# Mutating an antibody Fv against Pseudomonas RsfS

The target was the ribosomal silencing factor RsfS from Pseudomonas: MFMSKQKLSSEEIVDLAIAALEDVKGTDILKMDVRDKTSIADYMLICTGSSNRQLNALVENVREKVKAAGVQPLSEEGKGDSDWVLLDLGDVVVHVMTAASRQFYDLERLWQGAEQSRAASAAHHTPGHE

The starting Fv, numbered sequentially along each chain, was: VH: QVQLVQSGAEVKKPGASVKVSCKASGYTSNKDGIHWVRQAPGQGLEWMGWIIPLLGAANYAQKVQGRVTMTADTSTSTAYMDLRSLRSDDTAVYYCARHNGSLGLDVWGQGTTVTVSS VL: DIVMTQTPLSLSVTPGQPASISCKSSQSLLDSEGNTMLYWYLQKPGQPPQLLIYEVSNRASGVPDRFSGSGSGTDFTLKISRVEAEDVGIYYCMQGLHISVTFGQGTKVEIK

The predicted pose of the binder on its target:
């Protein structure tokens, strides 16, 4: 039985996830502030892995580190033979992708306002996803 | 096998809206993209946008930006495309298509004919 | 956006003879992992498009071996070694390098 820890802020969760991705040599790690763009999460992380095996290892280390800090993952999609694995941590959604999958989905451009939002974080209006 | 079944034909007047559904049967995941592609009579294929249900988000072609909304209901495995402020040049067959990794748009719906006339 | 240009736009072929369709992209379709994201579709009369070739040269399931794709960078070709009556329709190339896919104009193939 694990004792519940003080709830981590979304910023603390994202920093922990980034460190976990770096431990497994994830590359091109991008943090996107999406708080005003969607209700799904506060942050989206995107990380590149070189193979399906590394994608799974990246996600497993994030899972292990956040669980040790008292954060229970909500869901995971794409584990196994996928070129895109997603781990939903609630306030933070972690995407690990091959470079080809990352280029194809271009999640960075999906949130064009995310760059504007990040640059103007004190005052922004979120485009809806409808 | 995966099939995409679309709603039936629609006849609309200019200025109205249309909502086309695309129901998946067989395996699909919340991260699979559903694309919408239309084809005006005698014309080629025109991509309209995609939705990924897991992201709760869609991306639209510039030509239809502001008039289209794409949504998904994961509990029913159904994607929707709502096109508003219809014009006669929106008359087309509307297809949904599933993205399957490196296979691209590998499964297509049967198409939904939308006719916009006064 | 990546522009896809097909030639010819129409092709009339004697049964049993070869056919060749060219597709050019306005920029390279090579991705960062060395895959080239070029696709071919066939739309038979009265039907939705169907996938023929993915990533330049790989035949989709059930596609006869008389269909072959080739090319690299920005120049691609679909070949039909011996055209049959069932091959009639409109052939489209598509780039899948970016999230916003684009199609060529289509090549109508018909039997003489």
């Amino acid at each position: 039985m694990f004792m519940s820890k003080q709830k981590l802020s979304s910023e603390e969760i994202v920093d922990l996830a980034i460190a976990a991705l770096e431990d497994v040599k994830g590359t091109d790690i991008l943090k996107m502030d999406v708080r005003d763009k969607t209700s799904i999460a506060d942050y989206m992380l995107i990380c590149t892995g070189s193979s399906n095996r590394q994608l799974n290892a990246l996600v497993e280390n994030v899972r292990e580190k956040v669980k040790a800090a008292g954060v229970q993952p909500l869901s995971e999609e794409g584990k196994g033979d996928s070129d895109w694995v997603l781990l939903d941590l609630g306030d933070v959604v972690v995407h690990v992708m091959t470079a080809a999958s990352r280029q194809f989905y271009d999640l960075e451009r999906l949130w064009q306002g995310a760059e504007q939002s990040r640059a103007a974080s004190a005052a922004h209006h979120t485009p809806g996803h409808e | 096998q995966v099939q995409l079944v679309q709603s039936g034909a629609e006849v609309k007047k200019p200025g109205a809206s249309v909502k086309v559904s695309c129901k998946a049967s067989g395996y699909t995941s919340n991260k699979d993209g559903i694309h919408w592609v239309r084809q005006a009579p005698g014309q080629g294929l025109e991509w309209m946008g995609w939705i990924i249900p897991l992201l709760g988000a869609a991306n639209y072609a510039q030509k239809v930006q502001g008039r289209v909304t794409m949504t998904a209901d994961t509990s029913t495995s159904t994607a929707y495309m709502d096109l508003r402020s219809l014009r006669s040049d929106d008359t087309a067959v509307y297809y949904c298509a599933r993205h399957n990794g490196s296979l691209g748009l590998d499964v297509w719906g049967q198409g939904t004919t939308v006719t916009v006339s006064s | 956006d990546i522009v896809m240009t097909q030639t010819p736009l129409s092709l009339s072929v004697t049964p049993g003879q070869p056919a060749s369709i060219s597709c050019k992209s306005s920029q390279s379709l090579l991705d960062s992992e060395g895959n080239t994201m070029l696709y071919w579709y066939l739309q038979k009369p009265g039907q939705p498009p169907q996938l023929l070739i993915y990533e330049v040269s790989n035949r989709a399931s059930g596609v006869p071996d008389r269909f072959s794709g080739s090319g690299s960078g920005t120049d691609f070709t679909l070949k039909i070694s011996r055209v049959e009556a069932e091959d009639v329709g409109i052939y489209y190339c598509m780039q899948g390098l970016h999230i916003s896919v684009t199609f060529g104009q289509g090549t109508k193939v018909e039997i003489k």

All structures and changes in binding described here were predicted by computation, and none was measured.

## Candidate 1: heavy-chain A58P

Heavy-chain A58P, in CDR-H2, was predicted to weaken binding. Alanine and proline both only grazed target L110, but the antibody shifted on the target. Heavy-chain K31 exchanged its hydrogen bond to target S82 for a salt bridge with target D81, and heavy-chain L55 came to rest against target H95. Proline restricts the backbone, which may have caused the shift, although these contacts did not clearly explain the loss. The starting design remained the current lead.

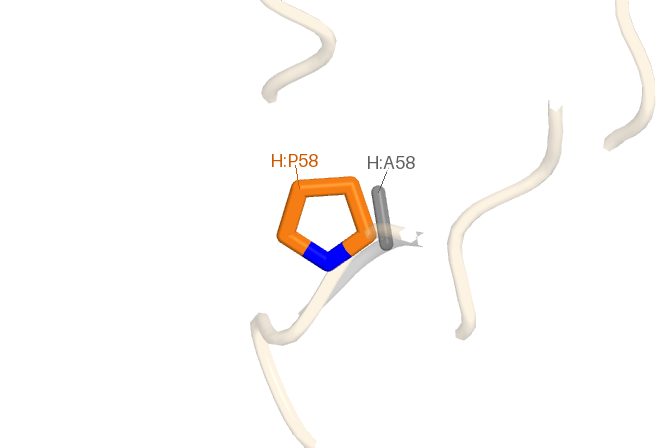
Heavy-chain A58P, with the old side chain gray and the new one orange; target residues, blue in close-ups, are too distant to appear here. These views use one predicted model apiece and draw its polar contacts as dashes; only those that persist from model to model count as bonds in the text.

## Candidate 2: heavy-chain A57F

With heavy-chain A57F, also in CDR-H2, predicted affinity fell. Alanine had scarcely reached target L110 and W111, whereas phenylalanine packed against both. The antibody moved, bringing heavy-chain W50 onto target Y105 and light-chain V101 onto target F104, while heavy-chain L54 left target E77. The ring suited its hydrophobic neighbors, but making room for it may have compromised the fit elsewhere. The mutation was dropped.

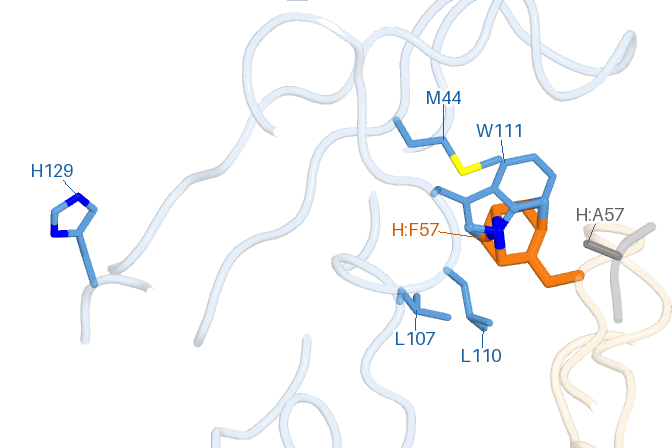
Heavy-chain A57F among target M44, L107, L110 and W111.

## Candidate 3: heavy-chain K31F and I52W

Heavy-chain K31F in CDR-H1 and I52W in CDR-H2 were together expected to reduce affinity sharply. In the current lead, the lysine hydrogen-bonded to target S82 and lay against target W84, while the isoleucine contacted target W84 and Y105. The mutant could not be placed reliably, so its contacts were unknown. Two added aromatic groups may have crowded target W84, but neither could be blamed individually. Both were discarded.

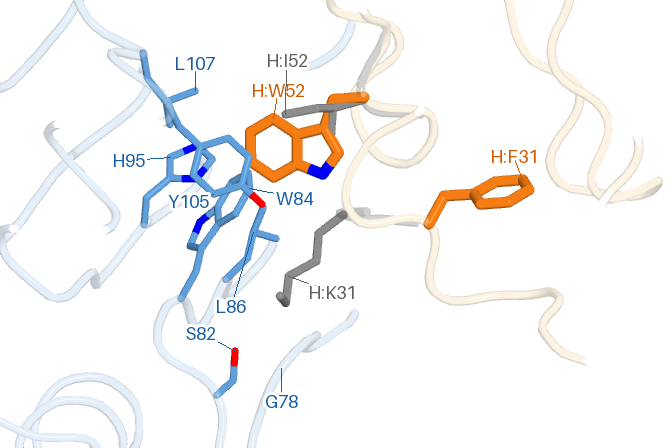
Heavy-chain K31F and I52W laid onto the current lead's pose, near target S82, W84, L86 and Y105.

## Candidate 4: heavy-chain A58P and light-chain I99N

The candidate combining heavy-chain A58P with light-chain I99N, in CDR-L3, was predicted to bind far worse. Light-chain I99 had packed against target F104 and Y105 and shared a backbone-to-backbone hydrogen bond with the former. No dependable binding geometry emerged for the mutant. Because the proline alone had cost less, the additional damage pointed to asparagine, whose polar amide was probably a poor substitute for a branched hydrocarbon on this aromatic patch. The current lead was unchanged.

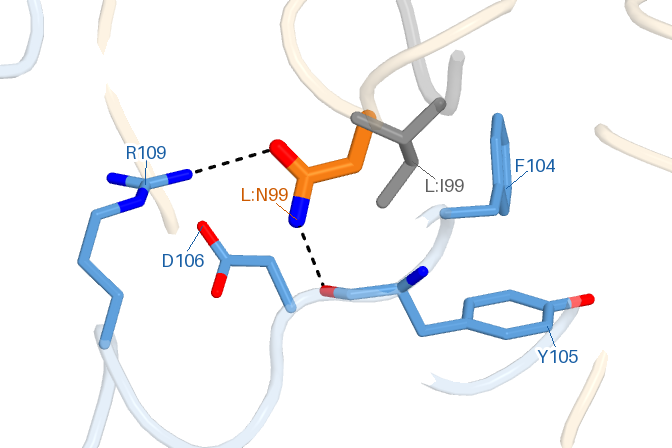
Light-chain I99N beside target F104, Y105, D106 and R109.

## Candidate 5: heavy-chain L54D

Heavy-chain L54D, in CDR-H2, caused a steep fall in predicted affinity. Leucine had rested on target E77 and L86, and with aspartate the antibody's placement became uncertain. The likely reason was that a negative charge had been put beside a target glutamate, while the nonpolar surface that met the target leucine had been removed. Aspartate was rejected.

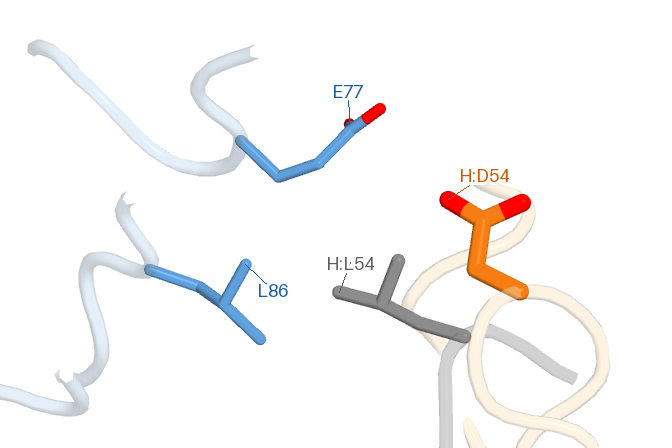
Heavy-chain L54D superimposed on the current lead's pose, with target E77 and L86.

## Candidate 6: heavy-chain K31Q

Heavy-chain K31Q was expected to reduce affinity. Glutamine kept the packing on target W84, added contact with target E77, and replaced the hydrogen bond to target S82 with bonds to the backbones of target G78 and W84. The antibody also shifted, settling heavy-chain A57 against target L110. These apparently useful contacts did not account for the decline, and lysine stayed in the current lead.

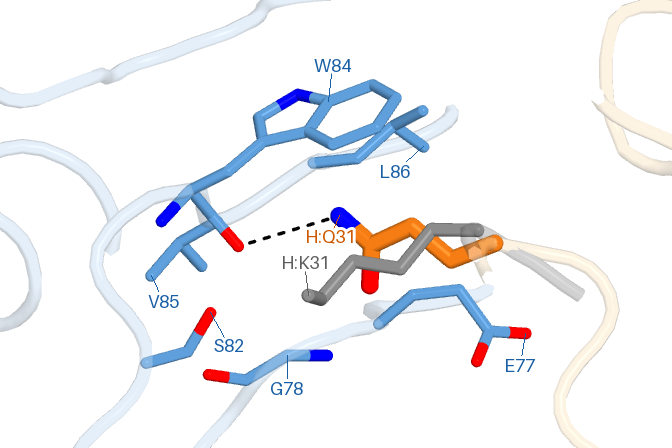
Heavy-chain K31Q near target E77, G78, S82 and W84.

## Candidate 7: heavy-chain A57L

Heavy-chain A57L left predicted affinity about the same. Leucine packed against target W111, which alanine had only brushed. As the antibody repositioned, heavy-chain N59 reached target L110, and heavy-chain K31 traded its bond to target S82 for a salt bridge with target D81. Leucine was perhaps easier to accommodate than the rigid ring of phenylalanine, but it offered no net advantage and was not kept.

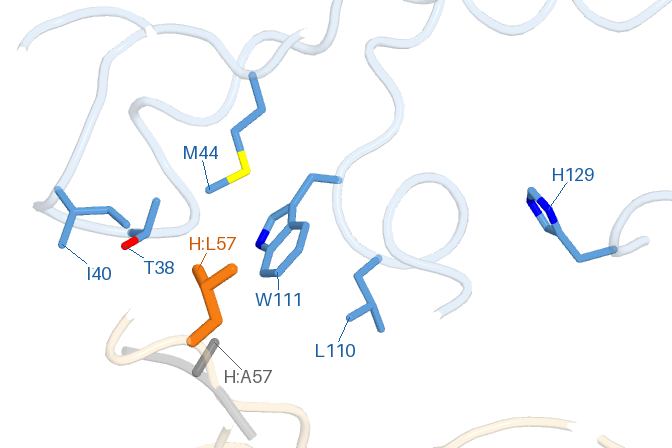
Heavy-chain A57L with target I40, M44, L110 and W111.

## Candidate 8: heavy-chain L54K and A58P

Heavy-chain L54K and A58P together were predicted to strengthen binding. Lysine preserved leucine's packing on target E77 and L86, while adding a hydrogen bond to target S75 and a salt bridge with target D88. Proline still only skimmed target L110. In the shifted complex, heavy-chain S29 and N30 also hydrogen-bonded to target E77.

Since the proline alone had been unfavorable, the gain could be traced to adding lysine, at least in this background. Its hydrocarbon stem could stand in for leucine while its positive tip complemented the acidic target strands, a reading consistent with the poor result for aspartate. The double mutant became the current lead.

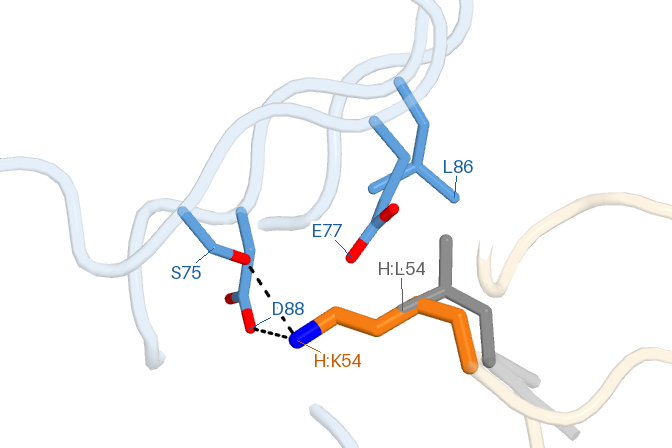
Heavy-chain L54K with target S75, E77, L86 and D88.

## Candidate 9: heavy-chain K31L and L55F

When heavy-chain K31L was paired with heavy-chain L55F in CDR-H2, predicted affinity fell greatly. The lysine had contacted target E77, G78 and W84, with a salt bridge to target D81 and a hydrogen bond to the target W84 backbone. Its replacement made neither bond and packed on target E77, W84 and L86. Heavy-chain L55 had rested on target H95, whereas phenylalanine also reached target I40, M44, W84 and L86.

Meanwhile, heavy-chain S29 and the heavy-chain N30 backbone lost hydrogen bonds to target E77, and heavy-chain K54 lost packing on target D88. The added bulk may have disturbed its neighbors, but this candidate could not separate the two mutations. The pair was not adopted.

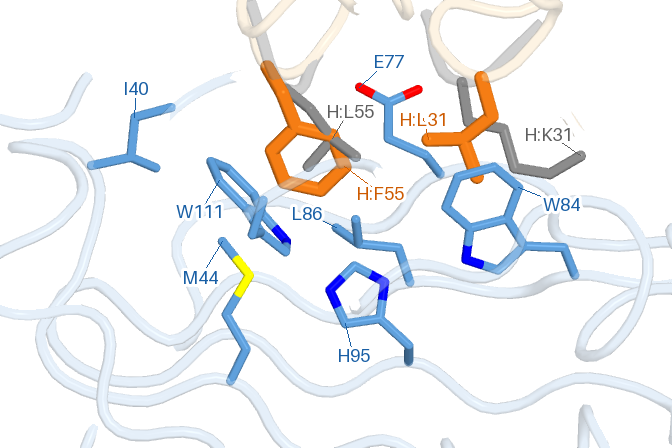
Heavy-chain K31L and L55F among target I40, M44, E77, W84, L86 and H95.

## Candidate 10: light-chain S32L

Light-chain S32L, in CDR-L1, was expected to enhance affinity. Serine had hydrogen-bonded to target Q103 through both its side chain and its backbone. Leucine retained the backbone bond and packed against target A99 and Q103, a helical turn apart. Nearby, light-chain D31 gained contact with target A100, and light-chain E33 gained a hydrogen bond to target T98. Covering this helix face was apparently worth more than a hydroxyl bond, for which water can compete. The mutation joined the current lead.

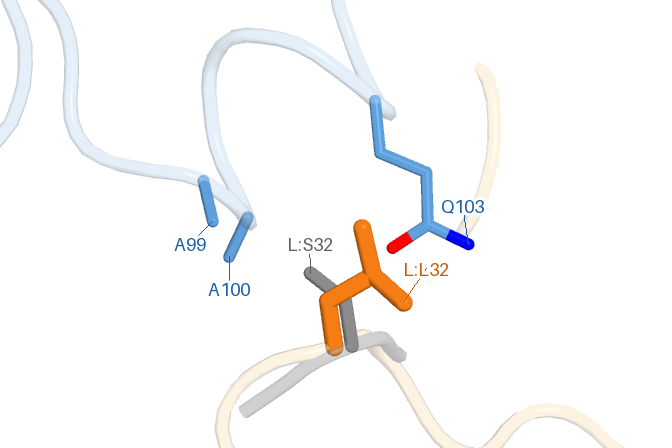
Light-chain S32L beside target A99, A100 and Q103.

## Candidate 11: light-chain E33H

The Fv carrying light-chain E33H, in CDR-L1, was predicted to bind worse. Like glutamate, histidine hydrogen-bonded to target T98 and touched target A100, and it added packing on the threonine. The local contacts therefore gave no explanation. Across the interface, heavy-chain N30 lost its packing and hydrogen bonds with target E77, although the link to the mutation was unclear. Glutamate was retained.

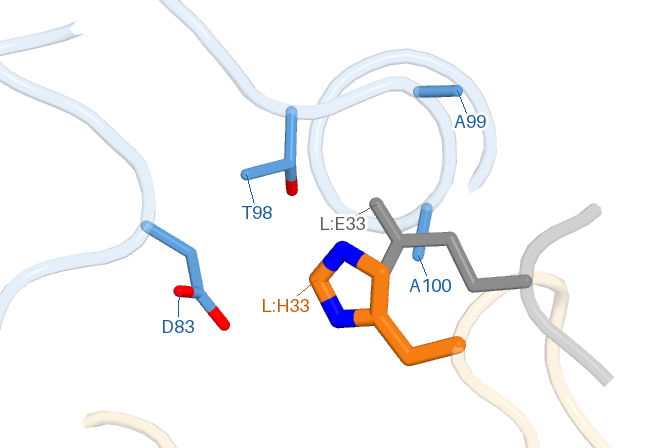
Light-chain E33H near target D83, T98, A99 and A100.

## Candidate 12: light-chain L97F

Light-chain L97F, in CDR-L3, made little difference to predicted binding. Leucine had been at the edge of contact with target Q103 and F104, and phenylalanine packed against the glutamine. Light-chain E33 gained packing on target T98, but light-chain L32 lost its backbone bond to target Q103 and heavy-chain I52 left target Y105. Gains and losses seemed to cancel, and the current lead stood.

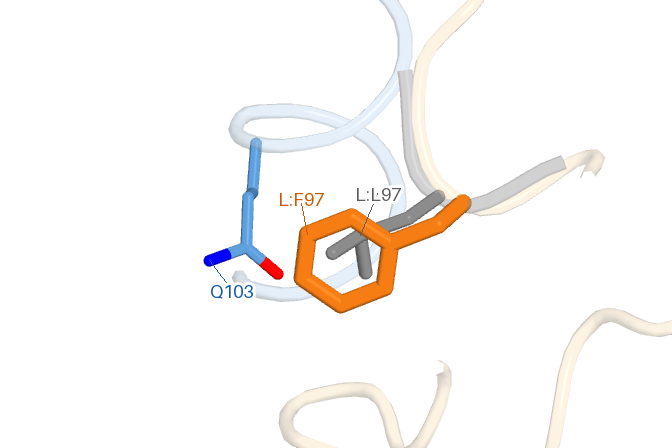
Light-chain L97F next to target Q103.

## Candidate 13: heavy-chain K31L and G33A

With heavy-chain K31L and G33A, both in CDR-H1, predicted affinity rose. Leucine again gave up the salt bridge with target D81 and the contact with target G78, packing on target E77, W84 and L86. Neither glycine nor alanine made a lasting target contact. Heavy-chain K54 gained packing on target E77, while heavy-chain S29 and the heavy-chain N30 backbone lost their bonds to it, and light-chain D31 left target A100.

Leucine plausibly suited the hydrophobic strand surface, and alanine may have stiffened the loop, but neither was tested alone. The same leucine contacts had appeared in candidate 9, which cast suspicion on heavy-chain L55F in that pairing. Heavy-chain K31L and G33A both entered the current lead.

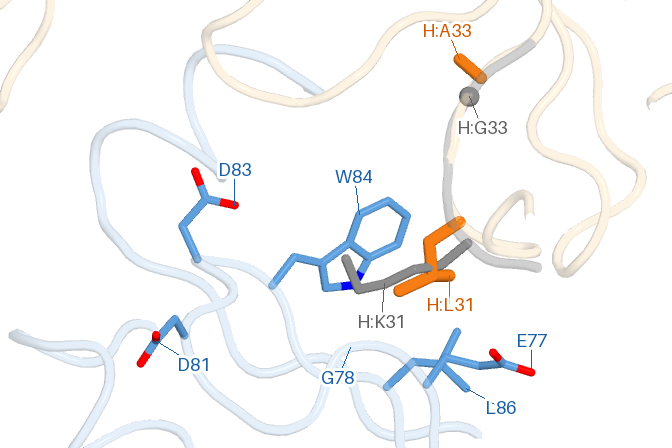
Heavy-chain K31L and G33A with target E77, G78, D81, W84 and L86.

## Candidate 14: heavy-chain N30D and light-chain H98L

Heavy-chain N30D in CDR-H1, combined with light-chain H98L in CDR-L3, was predicted to weaken binding. The asparagine had only glanced off target E77, and aspartate placed a like charge close to it. The histidine had packed against target Q103, whereas leucine made only marginal contact with target Q103 and F104. Repulsion, looser packing or both could have been responsible. Neither mutation was kept.

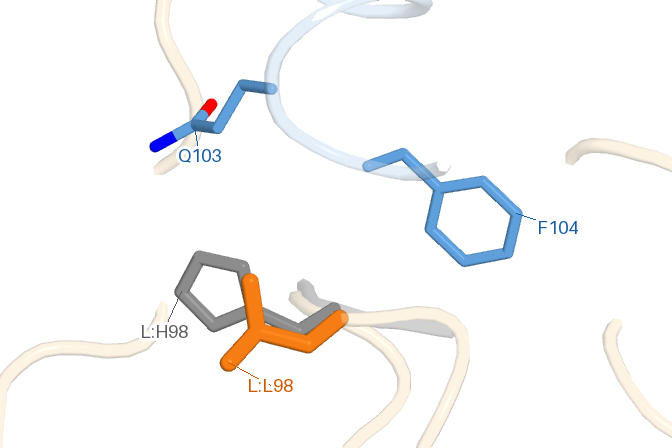
Light-chain H98L near target Q103 and F104.

## The final design

Candidate 13 was the best overall and was predicted to bind far better than the starting Fv. It carried heavy-chain K31L, G33A, L54K and A58P together with light-chain S32L, and its interface was modelled with confidence.

Its sequence was: VH: QVQLVQSGAEVKKPGASVKVSCKASGYTSNLDAIHWVRQAPGQGLEWMGWIIPKLGAPNYAQKVQGRVTMTADTSTSTAYMDLRSLRSDDTAVYYCARHNGSLGLDVWGQGTTVTVSS VL: DIVMTQTPLSLSVTPGQPASISCKSSQSLLDLEGNTMLYWYLQKPGQPPQLLIYEVSNRASGVPDRFSGSGSGTDFTLKISRVEAEDVGIYYCMQGLHISVTFGQGTKVEIK

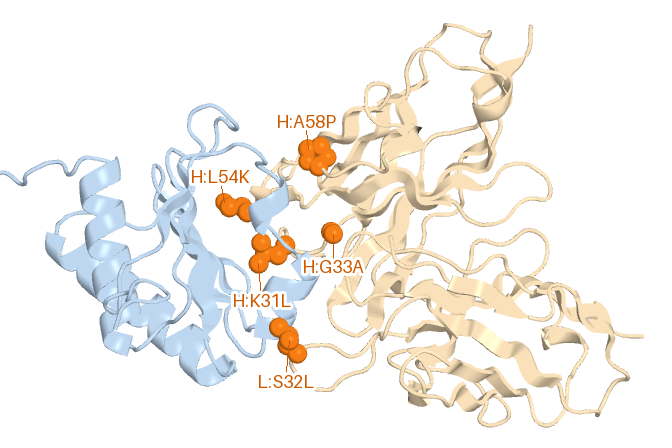
The final complex, with RsfS pale blue, the Fv pale orange and the side chains that differ from the start as orange spheres.

## What RsfS wanted from a binder

Along the target strands, the predictions favored a long, positively charged side chain at heavy-chain position 54, able to lie across target E77 and L86 and reach target S75 and D88. Aliphatic residues at heavy-chain positions 31, 52 and 55 surrounded target W84, although the benefit of heavy-chain L31 was seen only alongside heavy-chain A33.

On the target helices, the predictions favored mainly nonpolar packing supported by backbone hydrogen bonds: light-chain L32 on target A99 and Q103, and light-chain I99 on target F104 and Y105. Heavy-chain W50 covered target L110, heavy-chain H99 met target F104, and light-chain H98 met target Q103. Glutamate was preferred to histidine at light-chain position 33, beside target T98, and alanine sufficed at heavy-chain position 57.

The predictions argued against acidic residues near target E77, a polar replacement for light-chain I99, and added aromatic bulk at heavy-chain position 57. Aromatics at heavy-chain positions 31, 52 and 55 were also suspect, though they were tried only in paired mutations. Extra contacts alone did not ensure higher predicted affinity.